Side-chain changes in a minibinder against a Cupriavidus nucleotidyltransferase domain-containing protein

The starting design was a helical minibinder of 92 residues: MFELSEEEIEAMEKFLESPSIEDADEFYPIARGLLLYRIEWVIRFLEKGFERGKVDEEYLRILIAVLERMKSRKAKRAVRFARKILKRLRRQ

Its target was a nucleotidyltransferase domain-containing protein from Cupriavidus: MPKQDYPPLWPPGRHRITLPDFRAVAVERFPRDGRRRELYLRLEAWIKRLQSLGVKATLWLDGSFATEKPGPRDIDCILWNPRVEGEMTQATKELLGPLIDKDHVDSEFGLDFFMEGPWSGDRFQREAYWSGVFGFCHDRITAKGFVEIAL

Structure prediction before any mutation:
Amino acid sequence: MPKQDYPPLWPPGRHRITLPDFRAVAVERFPRDGRRRELYLRLEAWIKRLQSLGVKATLWLDGSFATEKPGPRDIDCILWNPRVEGEMTQATKELLGPLIDKDHVDSEFGLDFFMEGPWSGDRFQREAYWSGVFGFCHDRITAKGFVEIAL
Amino acid sequence: MFELSEEEIEAMEKFLESPSIEDADEFYPIARGLLLYRIEWVIRFLEKGFERGKVDEEYLRILIAVLERMKSRKAKRAVRFARKILKRLRRQ
């Protein structure tokens, strides 16, 4: 069966906004969508854990969660160039590991998680690739918006 | 479109001189993503892809459809270039 496109929540392009602004648009506009509320709280918890460890990064958010689709399954995300401010102690490494492991992050926090960094190759090739994935609907021709948040 | 530093422009120009795209699944998303940066880079990327036999007719038709939805002189120029490439592919 063909995948159905729902109206995007943001106009085409990459939108640099705050996490509260993301919540206002993607969650609070859908007060009867308990799935969106659940997914947002899990995303927020993940972000808080990263920040408590001193992690700085750029986060991209997209998927059906960035559309009017009811009851989305997860939130598509990319964590760009995560780095820890200060000394990377062994305790911090042990706490950080699960927070950047795809299988754990996906299952625990309801995400479809990807991480990009210097190990991924040419930075602009990777940004162009993901912009081409996140910036278009399932029909492959209609441009849509996606979100960028500074952590 | 995003404002880019001279360093960012140089890095992308270097990538476009010798794109290392081995997977057809990556070629088309990269081409579409370049539209968020500069449309003229799409032309250069398509040119290099065609020279290396990496341009698929189906992907090219879809890219043309994306460009036709844009309202700019650069997008129209890119469509004309892409249609020339499409004609050459169809003659194979």

Structures and binding changes alike were computed predictions, not measurements.

The binder lay along the target helix beginning at Arg123 and the loop after it. In binder helix 1, Glu8, Ala11 and Met12 gathered around target Phe124, and Phe15 rested against target Asp122 and Gln125. In helix 2, Pro29 and Ile30 met target Tyr129, Arg32 hydrogen-bonded to the target backbone, and Leu36 touched target Ser131 and Phe146. Helix 4 covered the target's Phe136, Arg140 and Ile141. Each candidate was made from, and compared with, the best design so far, called the parent.

1. Flag on Ile30→Trp: a large predicted affinity loss. In helix 2, the isoleucine had fitted against target Gln125 and Tyr129. The candidate could not be placed reliably on the target, so its contacts were unknown, but the indole was probably too bulky for that space.

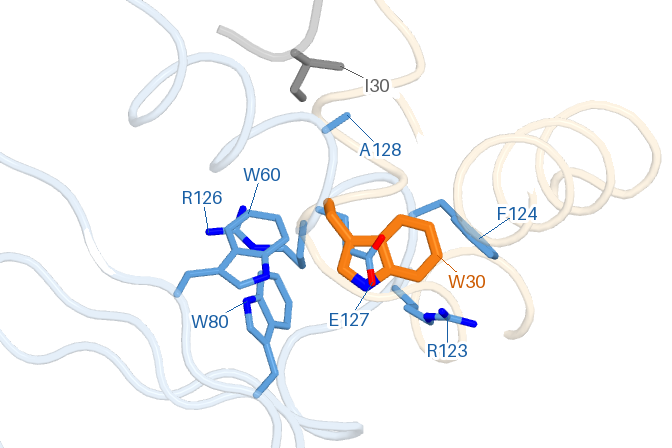
Ile30→Trp laid onto the parent's pose near target Phe124, Glu127 and Ala128, with the old side chain gray, the new one orange and target residues blue. Throughout, dashed lines are the polar contacts of just the one model drawn; the text counts only contacts that most of the models share.

2. In the Leu36→Arg candidate, the modelled interaction was greatly weakened. Leucine, in helix 2, had lain against target Ser131 and Phe146, and with arginine no dependable binding arrangement emerged. A long, charged side chain plausibly suited this partly aromatic patch poorly.

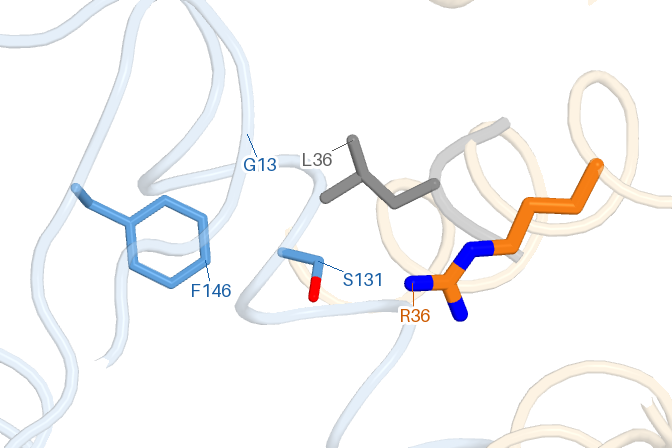
Leu36→Arg laid onto the parent's pose, with target Gly13, Ser131 and Phe146.

3. With Ala11→Pro, the complex was predicted to hold about as before. Both residues touched target Phe124 from helix 1. Binder Glu8 left that ring and gained a salt bridge to target Arg16, while binder Met1 reached target Pro12. Proline often disrupts helices but seemed tolerated here. The parent stayed.

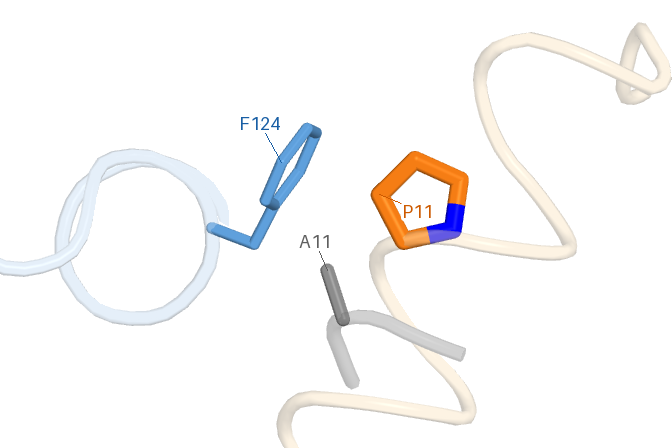
Ala11→Pro beside target Phe124.

4. Phe15→Glu — predicted call: far better. Phenylalanine had only leaned on target Asp122 and Gln125. Glutamate touched target Asp122 and Phe124 and hydrogen-bonded to the backbone of Arg123, Phe124 and Gln125, although binder Ile30 lost contact with Gln125. A helix's first turn exposes unpaired NH groups, so the carboxylate probably helped by capping the target helix. This candidate became the parent.

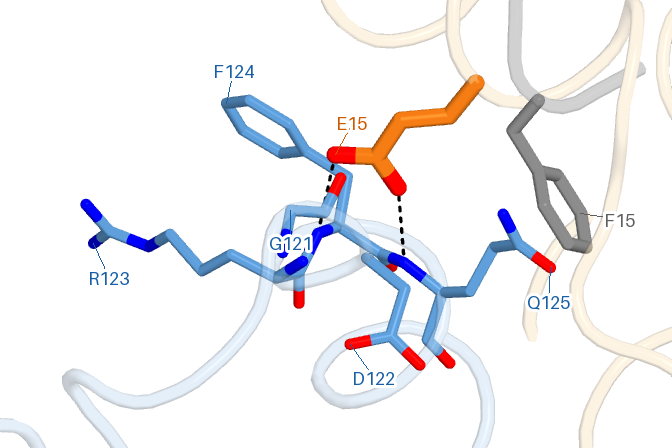
Phe15→Glu with target Gly121 through Gln125.

5. Under Ile62→Arg, binding was expected to be essentially unaffected. The helix 4 isoleucine had rested on target Arg140, whereas arginine found no lasting partner. Binder Arg32 also exchanged its hydrogen bond to the Arg140 backbone for simple contact. Packing from position 62 appeared dispensable, and the change was not kept.

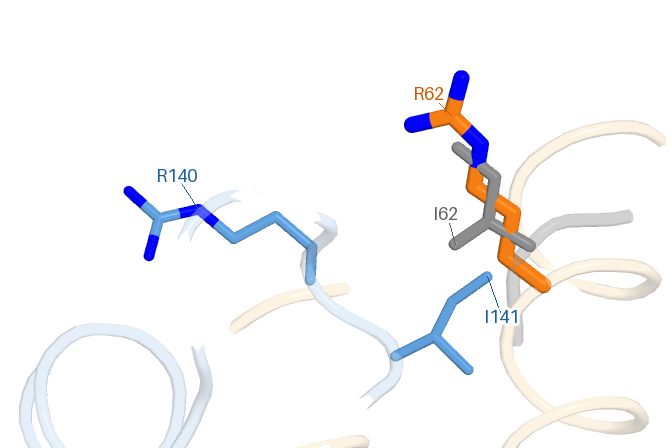
Ile62→Arg with target Arg140 and Ile141.

6. Glu15→Thr was predicted to leave the binder about as able to bind. Threonine gave up the bonds to the target backbone but touched and hydrogen-bonded to target Asp122. One polar attachment near the helix start could apparently substitute for another. Glu15 was retained.

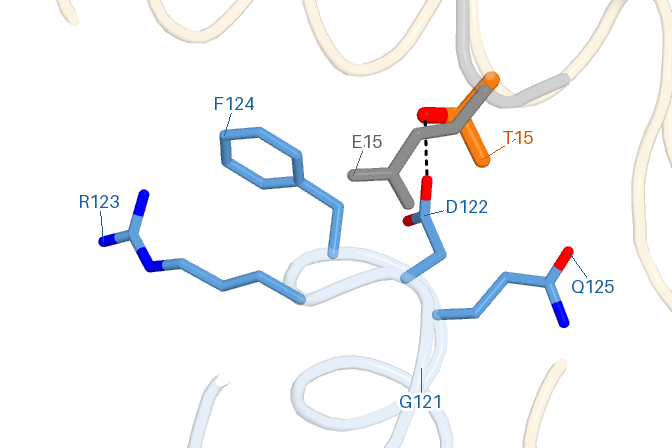
Glu15→Thr with target Gly121 through Gln125.

7. Flag on Arg32→Gly: a predicted affinity loss. Arginine had bonded to the backbone of target Gly132 and Arg140 and lain against Gly132 and Phe136, which glycine only grazed. Binder Glu15 also came near the like-charged target Asp122, while binder Arg69 gained a bond to target Thr142. Lost contacts, or glycine's tendency to loosen helices, may have been responsible.

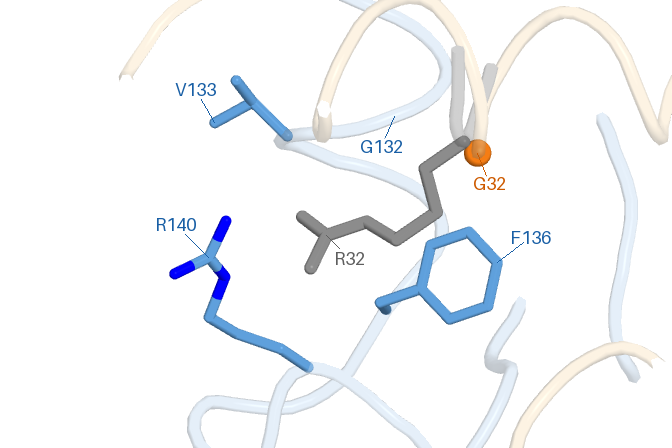
Arg32→Gly with target Gly132, Val133, Phe136 and Arg140.

8. In the candidate combining Glu15→Ser and Ala65→Trp, the computed interaction was weakened. Serine hydrogen-bonded to target Asp122 and Gln125 but did not reproduce glutamate's cap. In helix 4, tryptophan settled against target Ile141, which alanine had scarcely reached. Neither change was tried alone, so the loss could not be assigned.

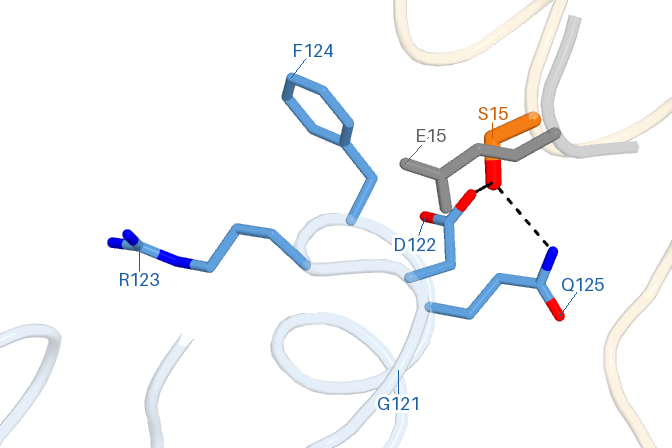
Glu15→Ser with target Gly121 through Gln125.

9. Owing to Val66→Ile, the modelled complex strengthened. This helix 4 position contacted target Phe136 and Ile141 both before and after. With the partners unchanged, the extra carbon presumably filled the hydrophobic space more snugly. Ile66 joined Glu15 in the parent.

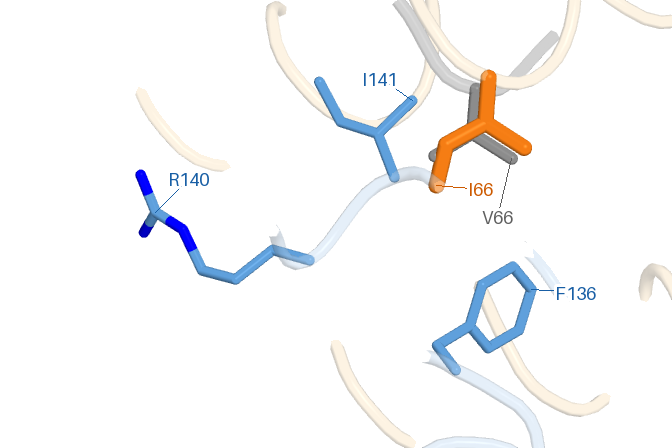
Val66→Ile with target Phe136, Arg140 and Ile141.

10. Ile30→Val — predicted call: no real difference. Valine still reached target Tyr129. Binder Phe2 gained contact with target Ser131, while hydrogen bonds from binder Glu15 to target Gln125 and from binder Tyr28 to the target Arg140 backbone disappeared. Position 30 seemed to accept trimming far more readily than added bulk. The parent was unchanged.

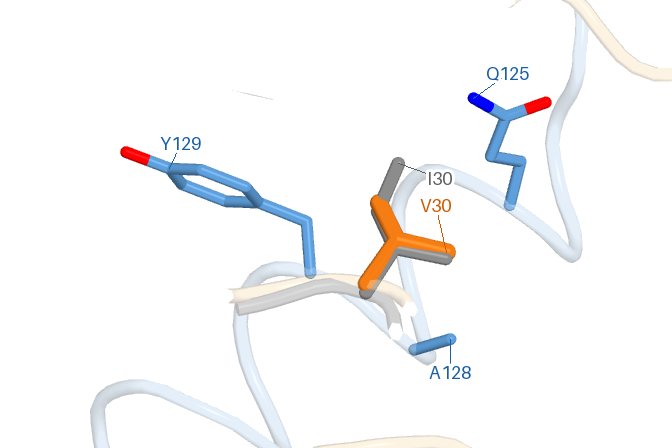
Ile30→Val with target Gln125, Ala128 and Tyr129.

11. Under Pro29→Tyr with Arg32→Ala, both in helix 2, binding was predicted to be favoured. Tyrosine kept proline's contact with target Tyr129, extended to Val133 and hydrogen-bonded to Arg140. Alanine still touched target Phe136 but lacked arginine's bonds to the backbone, and binder Glu58 lost its salt bridge to target Arg140. Tyrosine's reach may have outweighed these losses, though neither change was isolated. Both were carried forward.

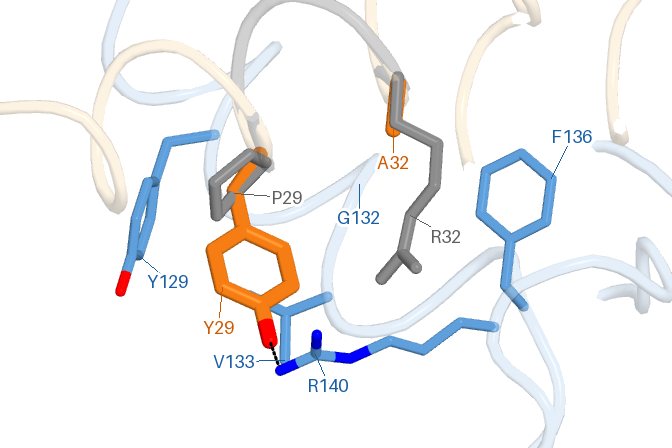
Pro29→Tyr and Arg32→Ala with target Tyr129, Val133, Phe136 and Arg140.

12. Glu15→Phe was expected to leave the binder less able to bind. The restored ring touched only target Gln125 and could not make glutamate's hydrogen bonds. New contacts to Gln125 from binder Glu26 and Ile30 did not make up the difference. The reversal supported the value of a polar group here.

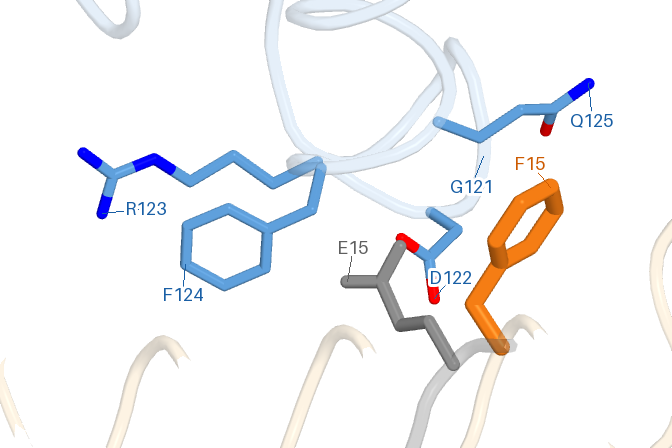
Glu15→Phe with target Gly121 through Gln125.

13. Flag on Tyr59→Gln: little predicted effect on affinity. Both side chains merely brushed target Arg140 from helix 4, although binder Tyr28 gained packing against it. Position 59 appeared peripheral, and the tyrosine stayed.

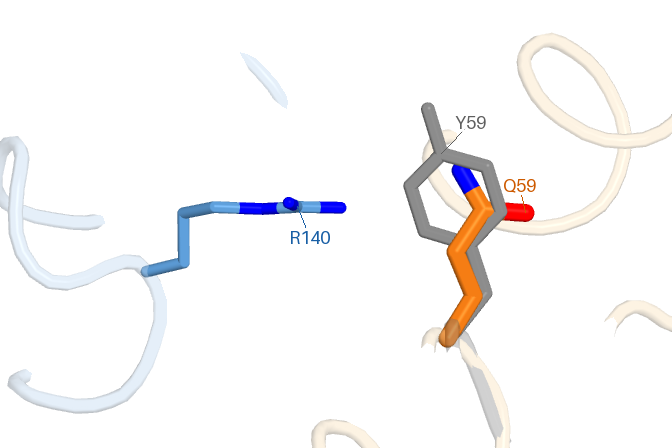
Tyr59→Gln beside target Arg140.

14. In the candidate carrying Glu15→Ile and Ala32→Ser, the predicted interaction was weakened. Isoleucine lay against target Asp122, Phe124 and Gln125 without hydrogen bonds, while serine kept alanine's contact with target Phe136. Losing the cap would fit the phenylalanine results, but a cost from serine could not be excluded.

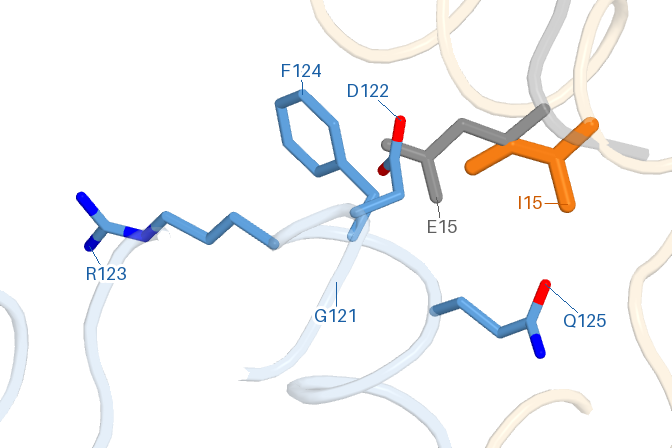
Glu15→Ile with target Gly121 through Gln125.

15. With Ser20→Thr, the computed complex held much as before. This binder loop residue hydrogen-bonded to target Gln125 through its own backbone in both designs, which probably made the added methyl group unimportant. The change was not adopted.

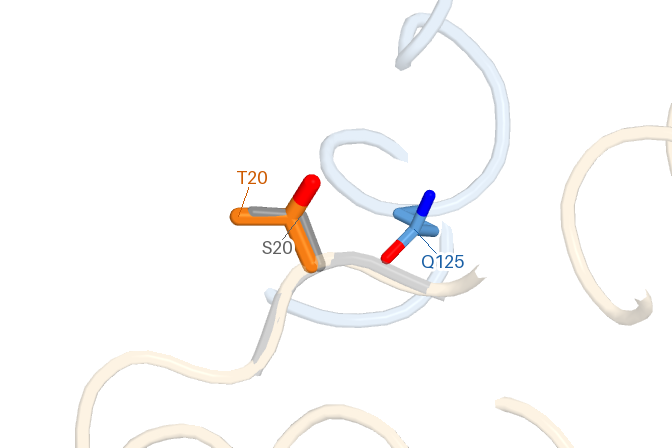
Ser20→Thr beside target Gln125.

16. Ile30→Thr — predicted call: about the same. Isoleucine had pressed on target Tyr129, whereas threonine only skimmed Gln125, Ala128 and Tyr129. Close packing from position 30 seemed unnecessary, perhaps because binder Tyr29 also covered Tyr129. The parent stayed.

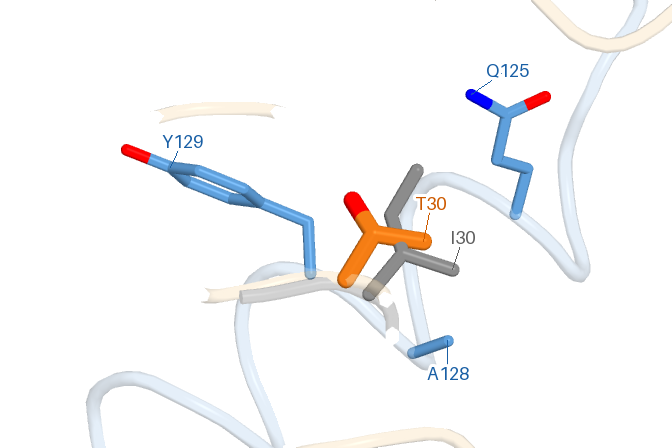
Ile30→Thr with target Gln125, Ala128 and Tyr129.

17. Under Phe2→Met, modelled binding was essentially unaffected. From the binder's N-terminal loop, either side chain rested on target Arg14, suggesting that this contact did not need an aromatic ring. Phe2 was kept.

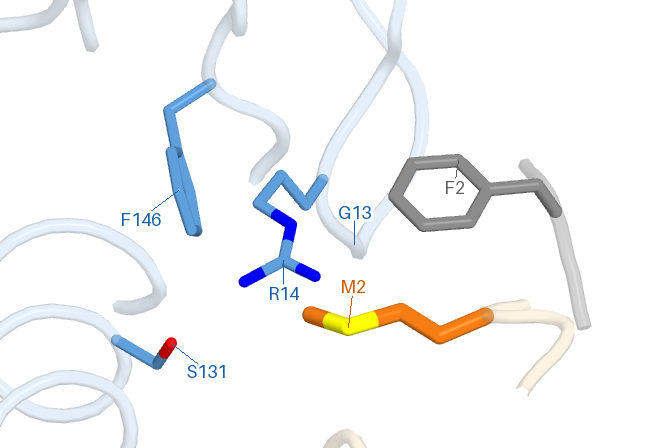
Phe2→Met, with the parent laid onto the new pose, near target Arg14, Ser131 and Phe146.

The best design was candidate 11, carrying Phe15→Glu, Pro29→Tyr, Arg32→Ala and Val66→Ile. It was predicted to bind far better than the start, with a confidently modelled interface.

Its sequence was: MFELSEEEIEAMEKELESPSIEDADEFYYIAAGLLLYRIEWVIRFLEKGFERGKVDEEYLRILIAILERMKSRKAKRAVRFARKILKRLRRQ

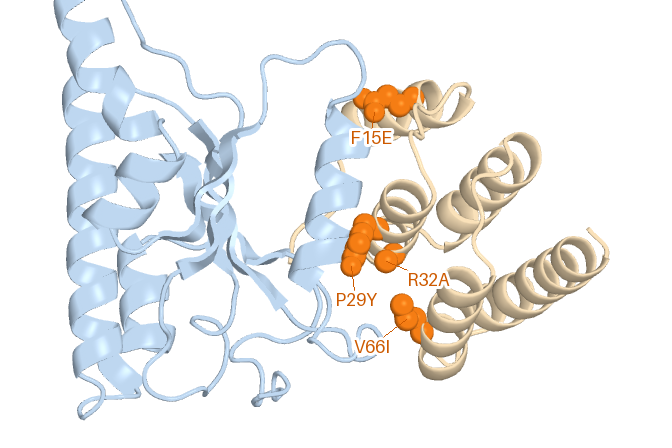
The final complex, with the target pale blue, the binder pale orange and side chains that differ from the start as orange spheres.

Overall, the predictions favoured a hydrogen-bonding side chain at binder position 15, facing the start of the target helix at Arg123 to Gln125. Glutamate gave the largest gain and threonine did about as well, while serine fared worse in its only test, alongside Trp65. They also favoured isoleucine over valine at position 66, against target Phe136 and Ile141. In helix 2 they preferred Tyr29 and Ala32 as a pair, with the tyrosine spanning target Tyr129, Val133 and Arg140 and the alanine touching Phe136.

The predictions argued against phenylalanine at binder position 15 and glycine at 32, and strongly against tryptophan at 30 and arginine at 36. Position 30 was better served by a modest side chain (isoleucine, valine or threonine), and position 36 by its nonpolar leucine. Positions 2, 11, 20, 59 and 62 each tolerated the one change tried, without a predicted gain.